Side-chain substitutions in a minibinder against TssI/VgrG

The target was TssI/VgrG, a type VI secretion system tip protein from Gammaproteobacteria.

Target sequence: MANSTGLQFTVKVGALPASTFAVVDFQLSEALNQPFALSLNLASALPDVDFGAVLDQPCELMVWYEGILQRRVSGIVSAFAQGDTGFRRTRYQADVRPALWRLGLRTNARIFQAQKPETIIGTLLEESGITDYAFALRHDHAPREYCVQYRESDLAFITRLAAEEGLYFFHEFEEGKHRVVFAD

Starting binder sequence: MLTLKISFKSTGGEDAEEVLERLEAEALAQASERQRENIRRMFEHFRKRVLLWSKLLKNVEVV

Modelled complex:
């Protein structure tokens, strides 16, 4: 149990107890129009944490000030590595990314006809199992007579289409969940 | 690309607002009239994210 003297960081991974990992440090790279990347350096009393209990599981970094939750960052563990084992603690490293990042792992070729950009984007997100997304649009985005995805990843296609329409995107966080928002 | 790097361990570099002001000016200079409002909104949103993290951490860097 951490004594609150100000700023504290905690992490929860999958179904593992919250006490499993302590946060040594982290680096968060947030960029508009890109999936975020969270790099966690962790310590655990367990020298043999099961990779299957961590990889591809939900992960949430929480930032507390004087015992009050201030910020959270949630995503999916995309990489996990065991580092040095000291006398009482083993170091681990985890990469955490949004579900959106997975859309960068596959390429496609397809044509969309007579559809608005937000409809096209929504279709690709839903196909990948991403249902927690939103559009915050102030302007009308006309249907595209033809919109072609050709030899590019779903993520590259969405990113290009969004940019062509003057949209930017980012993630919002709530308890254990992350939502991608497209705005103009 | 506009990227916010946030870390607990270490930081350095220029004042974040100075970097954002420069990047926004550059983007606006290259933008059509049609694009300018969207660019300003994008940077306003990003400034809010920088502010939120900066209230908690001393070392927030814009790249």
């Amino acid at each position: 149990m951490a004594n609150s003297t100000g700023l504290q960081f905690t992490v929860k991974v999958g179904a593992l107890p919250a006490s499993t990992f302590a946060v040594v440090d982290f680096q968060l790279s947030e960029a508009l129009n890109q999936p975020f990347a969270l790099s966690l350096n962790l310590a655990s009393a367990l020298p043999d944490v099961d990779f299957g209990a961590v990889l591809d599981q939900p992960c949430e970094l929480m930032v507390w000030y004087e015992g009050i939750l201030q910020r959270r960052v949630s995503g999916i563990v995309s990489a996990f590595a065991q580092g040095d084992t000291g006398f009482r603690r083993t170091r681990y490293q985890a990469d955490v990314r949004p579900a959106l990042w997975r859309l960068g792992l596959r390429t496609n070729a397809r044509i969309f006809q007579a559809q608005k950009p937000e409809t096209i984007i929504g279709t690709l997100l839903e196909e990948s199992g991403i249902t927690d997304y939103a559009f915050a649009l102030r302007h009308d985005h006309a249907p595209r007579e033809y919109c072609v995805q050709y030899r590019e990843s779903d993520l590259a296609f969405i990113t290009r289409l969004a940019a062509e329409e003057g949209l930017y995107f980012f993630h919002e966080f709530e308890e254990g969940k992350h939502r991608v928002v497209f705005a103009d | 690309m506009l990227t916010l790097k946030i870390s607990f361990k270490s930081t350095g570099g220029e004042d974040a607002e100075e970097v954002l002001e420069r990047l926004e000016a550059e983007a606006l200079a290259q933008a059509s009239e049609r694009q300018r409002e969207n660019i300003r909104r994008m940077f306003e949103h990003f400034r809010k994210r920088v502010l939120l993290w900066s209230k908690l951490l001393k070392n927030v860097e814009v790249v």

All structures and binding outcomes here are predictions, with no experimental measurements behind them.

Trial 1 introduced L2A, F8Y and L56R into the starting design, which served as the template until a variant surpassed it. The variant's predicted hold on the target was looser. Binder Leu2 had only grazed the target, but Phe8 had rested against target Phe9, Asp25 and Phe26, and Leu56 against target Gln70 and Arg71. An arginine beside Arg71 may have been repelled, although the variant could not be placed reliably enough to tell.

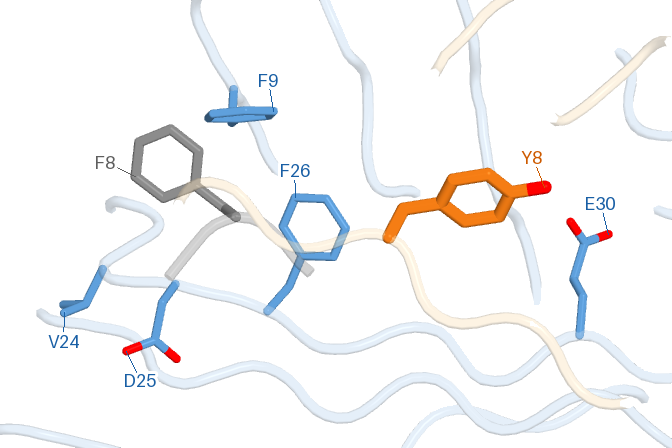
F8Y near target Phe9, Asp25 and Phe26, with the variant laid onto the template's pose, the old side chain gray, the new one orange and target residues blue. Each close-up shows one of several predicted models, with close polar atoms joined by dashes; the text counts only contacts that most of the models share.

Trial 2 combined K9R, H45L and F46D, and the variant was predicted to bind less strongly than the template. Binder Lys9 had formed a salt bridge with target Asp25, while His45 had lain against target Tyr168 and Phe170, and Phe46 against target Leu32. The new arrangement was uncertain, but burying aspartate against a leucine would plausibly be costly, since a charge must shed water to get there.

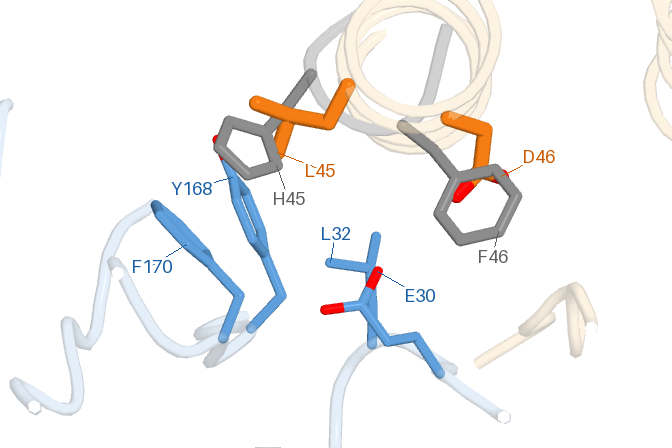
H45L and F46D with target Leu32, Tyr168 and Phe170.

In trial 3, I6M and L56Q were expected to weaken contact with the target. Binder Ile6 had paired its backbone with target Leu28 and also packed against it. Methionine is more flexible and less suited to a strand, while glutamine made position 56 polar. With no dependable model of the complex, either could have been responsible.

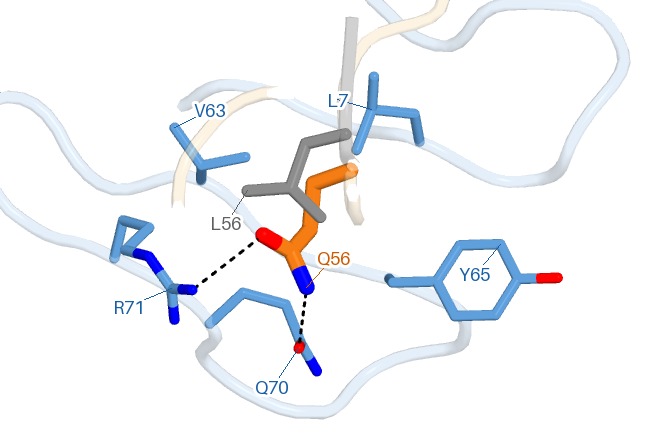
L56Q with target Leu7, Gln70 and Arg71.

When I6L and L56M were introduced in trial 4, predicted binding declined, and no clear binding mode emerged. Both side chains remained hydrophobic, so the fit against target Leu28, or against target Gln70 and Arg71, may have depended on shape as well.

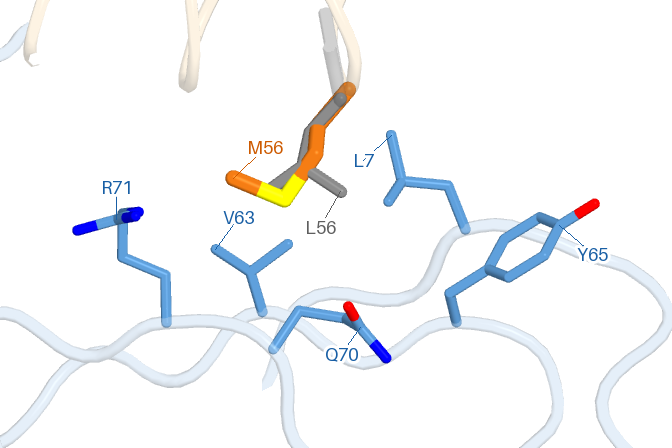
L56M with target Leu7, Gln70 and Arg71.

L52A, in trial 5, was predicted to be roughly neutral for binding and was not retained. Binder Leu52 had packed against target Arg71 and hydrogen-bonded to it through the backbone. Alanine scarcely reached Arg71, while binder Met1 gained contact with target Asn33. The leucine therefore appeared dispensable.

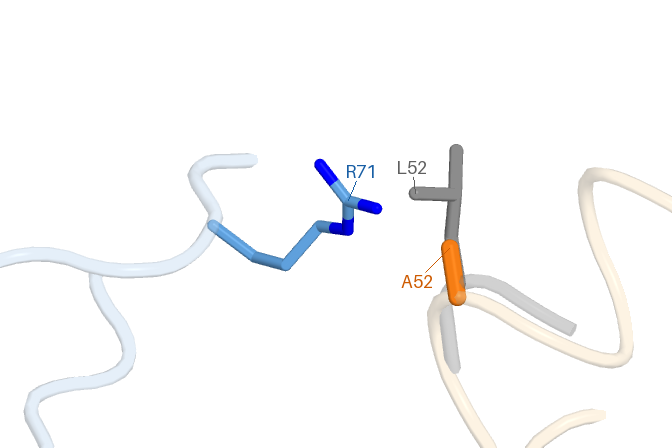
L52A beside target Arg71.

Trial 6 tested W53Q, which loosened the modelled hold on the target. Binder Trp53 had nestled among target Leu28, Val63, Arg71 and Val73, and without it the binder found no convincing position. This lone substitution suggested that the largely nonpolar patch needed a broad hydrophobic side chain, which glutamine could not supply.

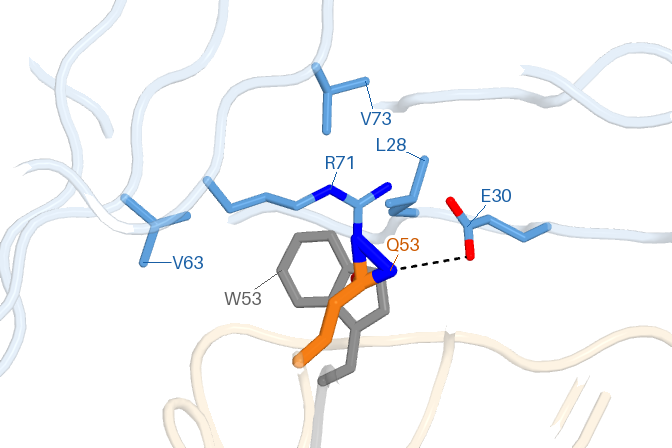
W53Q among target Leu28, Val63, Arg71 and Val73.

The K9G and F43Y variant of trial 7 was predicted to bind about as strongly as the template, which was kept. Glycine gave up the salt bridge to target Asp25, and neither residue at binder position 43 made lasting contact. Binder Leu2 gained a backbone hydrogen bond with target Leu32. Either the salt bridge was worth little or its loss was offset.

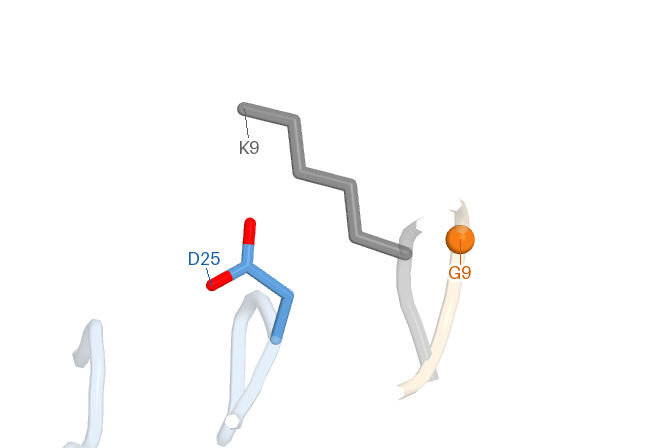
K9G beside target Asp25.

In trial 8, H45Y and F46Y were expected to strengthen contact, and the variant became the template. Binder Tyr45 lay against target Leu32 and Phe170, whereas histidine had touched Tyr168 and Phe170. Binder Tyr46 preserved the phenylalanine's packing on target Leu32, reached Ala31 and added a hydrogen bond to the Leu32 backbone. Tyrosine probably suited this surface by offering both a ring and a hydroxyl group. Elsewhere, binder Ile6 reached target Glu30 and binder Leu56 reached target Leu7, while binder Arg49 lost a hydrogen bond to the backbone of target His171.

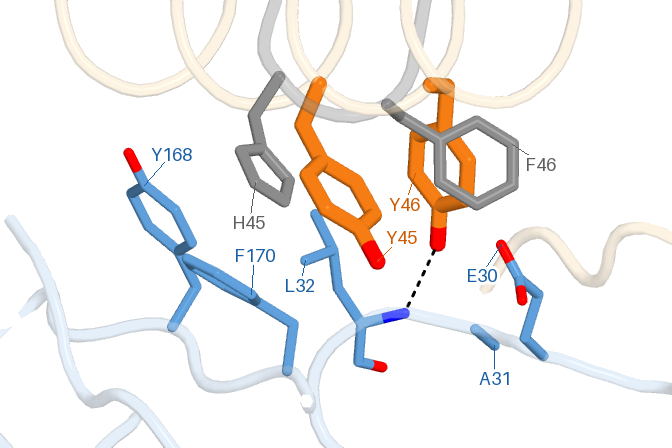
H45Y and F46Y with target Ala31, Leu32, Tyr168 and Phe170.

With M42Q in trial 9, predicted binding improved, and the substitution was carried forward. Binder Gln42 sat against target Leu32 and Tyr168 just as methionine had, so the contacts did not explain the gain.

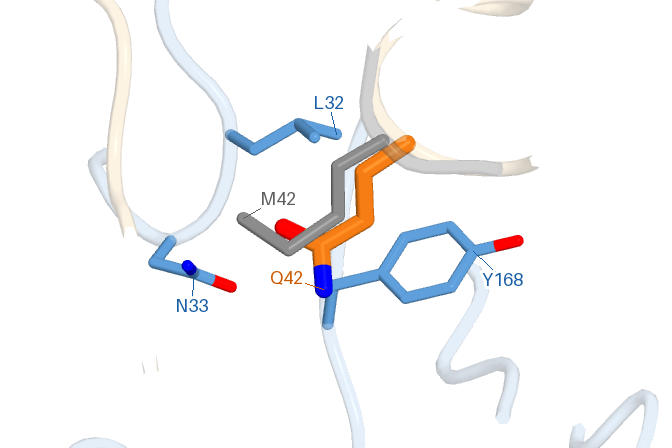
M42Q with target Leu32 and Tyr168.

Trial 10 brought together K5T, R41K and L56P, which were predicted to be highly detrimental to binding. Binder Lys5 had made no persistent contact, Arg41 had lain against target Arg138, and Leu56 had touched target Leu7, Tyr65, Gln70 and Arg71. Proline lacks the backbone hydrogen that a helix needs and may have distorted the second helix, but no reliable structure was obtained to show this.

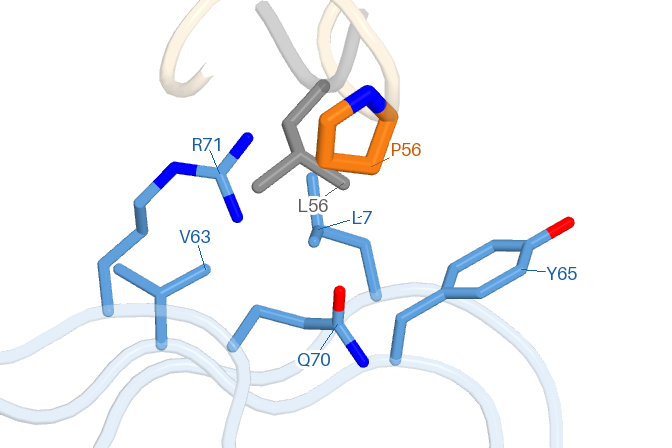
L56P with target Leu7, Tyr65, Gln70 and Arg71.

In trial 11, Q42K and Y46H left the predicted hold far looser and the binder's placement unresolved. Both original residues had packed on target Leu32, with Tyr46 also bonding to its backbone. Lysine brought a charge to this nonpolar spot and histidine offered a shorter reach, and either could have disrupted the fit.

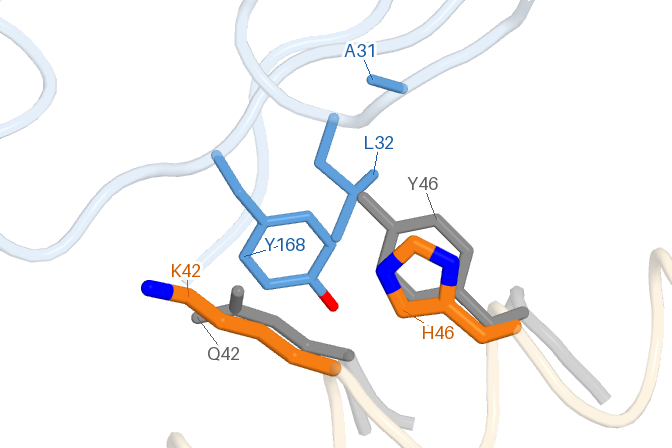
Q42K and Y46H with target Ala31, Leu32 and Tyr168.

Trial 12 paired F8Y with N38L. The variant was predicted to bind more strongly and replaced the template. Binder Phe8 had by then only brushed target Phe26, whereas Tyr8 packed against target Leu7 and Phe9. Binder Leu38 exchanged the asparagine's hydrogen bond to the backbone of target Gly166 for packing on that residue, and stayed against target Tyr168. Added nonpolar contact at either site could account for the gain. The result also suggested that F8Y had not been the main fault in trial 1.

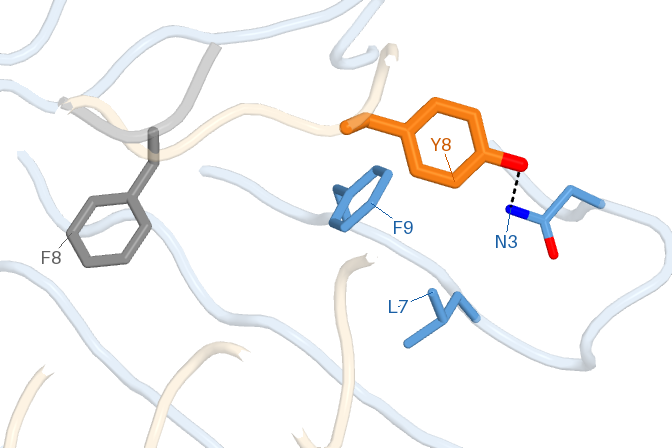
F8Y near target Leu7 and Phe9, with the old binder laid onto the new pose.

In trial 13, L52R and W53K were expected to weaken contact greatly. The complex could not be modelled with confidence. Two positive charges had replaced hydrophobic residues that lay against target Arg71, and the tryptophan's packing on target Leu28, Val63 and Val73 was forfeited. Losing the ring probably mattered, as in trial 6, and repulsion may have compounded it.

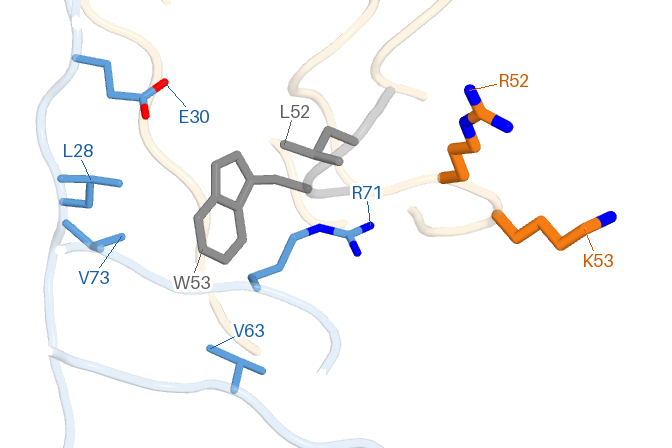
L52R and W53K near target Leu28, Val63, Arg71 and Val73, with the variant laid onto the template's pose.

When R49Q was introduced in trial 14, predicted binding declined sharply. Binder Arg49 had formed a salt bridge with target Glu30, which glutamine merely rested against. Binder Tyr45 gained a hydrogen bond to Glu30 and binder Trp53 reached target Phe26. However, binder Ile6 lost its packing on Glu30, Tyr8 its packing on target Leu7, and Leu52 its backbone hydrogen bond to target Arg71. In this template, the new contacts apparently could not make up for the salt bridge and the other losses.

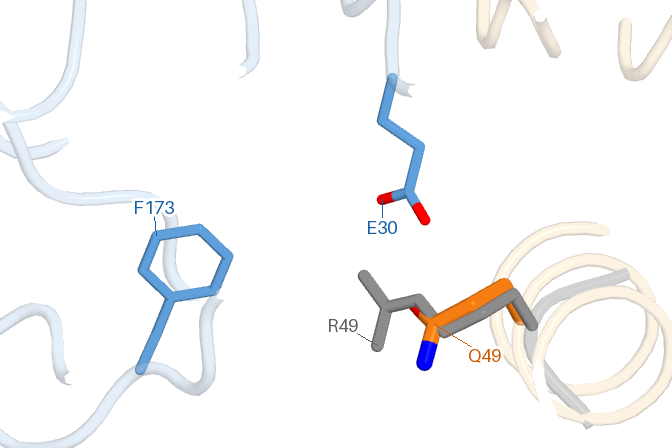
R49Q beside target Glu30.

K9G and Q35R, in trial 15, were predicted to be beneficial, and both entered the template. Glycine again removed the salt bridge to target Asp25, binder position 35 stayed clear of the target, and binder Tyr8 gained packing on target Phe26. A more flexible loop may have let the tyrosine settle, but K9G had brought no gain in trial 7, so the cause remained uncertain.

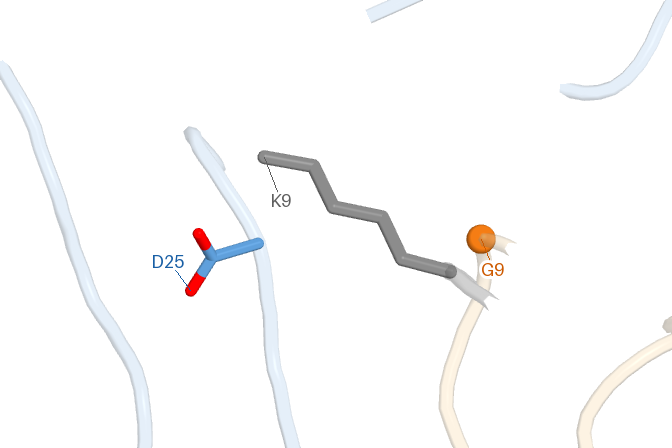
K9G beside target Asp25.

Trial 16 combined I6T, R41K and R49A, giving a much looser predicted hold and no trustworthy placement. Binder Ile6 had packed on target Leu28 and Glu30. Binder Arg41, though close to the like charge of target Arg138, had touched target Tyr168 and bonded to the backbone of target Asp184. Alanine at position 49 could neither keep the salt bridge to Glu30 nor offer another side-chain hydrogen bond. These possible costs could not be separated.

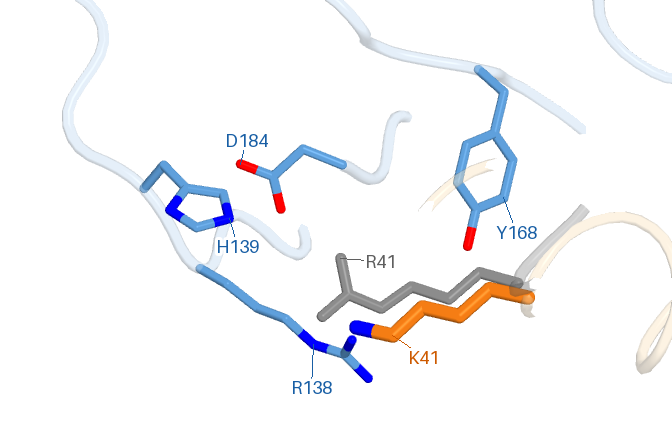
R41K near target Arg138, Tyr168 and Asp184, with the variant laid onto the template's pose.

The R34A, R49Q and L52E variant of trial 17 was predicted to bind more strongly and became the template. Binder position 34 made no lasting contact before or after. Gln49 gave up the salt bridge to target Glu30 but now hydrogen-bonded to target Arg71. Binder Tyr45 packed on and bonded to Glu30, binder Ile6 lost its contact there, and binder Lys5 bonded to target Ser29. Binder Glu52 touched Arg71 only lightly, unlike the leucine, though its opposite charge may have helped. The contrast with trial 14 suggested that the value of Gln49 depended on the rest of the binder and on finding a polar partner.

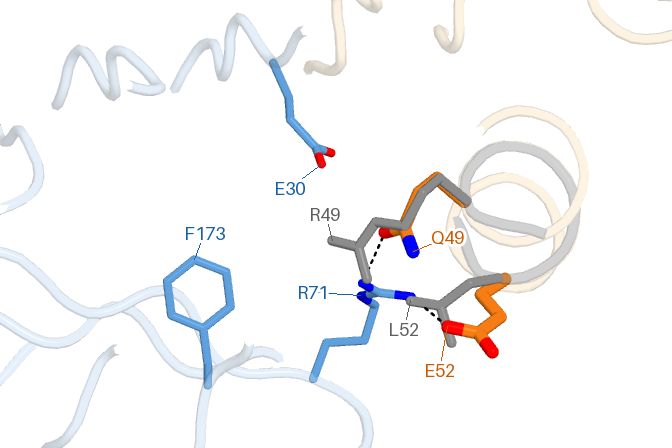
R49Q and L52E with target Glu30 and Arg71.

In trial 18, K5E and V63L were expected to weaken contact markedly. Binder Glu5 still touched target Ser29 but lacked the lysine's hydrogen bond, while binder position 63 stayed off the interface. Binder Ile6 and Ser7 lost their packing on target Leu28 and Gln27, respectively, and binder Gln49 switched from target Arg71 to Glu30. A negative charge near Glu30 may have unsettled the strand, although K5E was not tested alone.

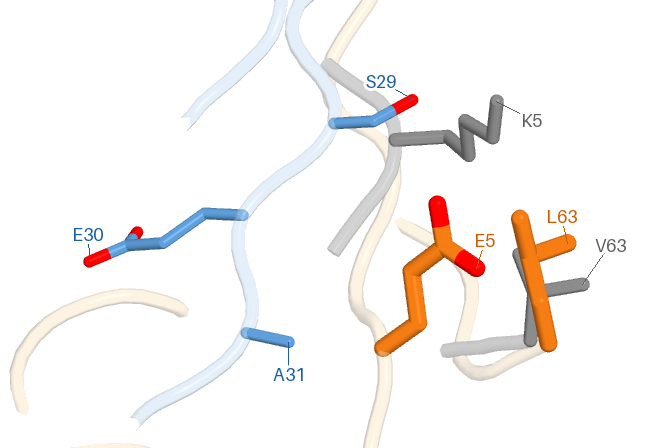
K5E and V63L, with target Ser29, Glu30 and Ala31 drawn and the old binder laid onto the new pose.

The best design was therefore that of trial 17, carrying F8Y, K9G, R34A, Q35R, N38L, M42Q, H45Y, F46Y, R49Q and L52E. It was predicted to bind far better than the starting design, with a confidently modelled interface.

Final binder sequence: MLTLKISYGSTGGEDAEEVLERLEAEALAQASEARRELIRRQFEYYRKQVLEWSKLLKNVEVV

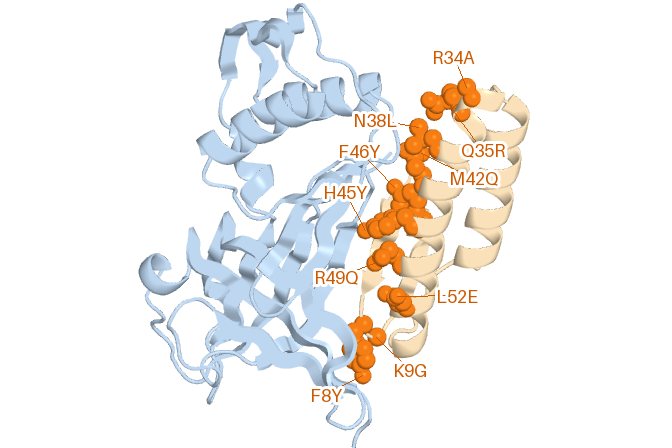
The final complex, with the target pale blue, the binder pale orange and the side chains that differ from the start as orange spheres.

The predictions favored a binder that laid a strand and a helix against this target. In the strand, binder Leu4 and Ile6 paired with the backbone of target Glu30 and Leu28, and Lys5 bonded to target Ser29. Just beyond it, Tyr8 covered target Leu7 and Phe9. In the helix, binder Trp53 supplied a large ring for target Leu28, Val63, Arg71 and Val73, with hydrophobic Leu56 and Leu57 extending the contact. Binder Tyr45 and Tyr46 combined packing around target Leu32 with hydrogen bonds, and uncharged Leu38 and Gln42, along with Arg41, lay against target Tyr168. Position 49 appeared to need a polar partner, either arginine paired with target Glu30 or, in a suitable background, glutamine bonded to target Arg71. Binder positions 9 and 52 were more tolerant.

The predictions disfavored replacing Trp53 or removing Arg49 without compensation. More tentatively, because these substitutions came in groups, they argued against altering Ile6, Arg41 or Leu56, placing charges against target Leu32, adding positive charge beside target Arg71, and putting an acidic residue at binder position 5.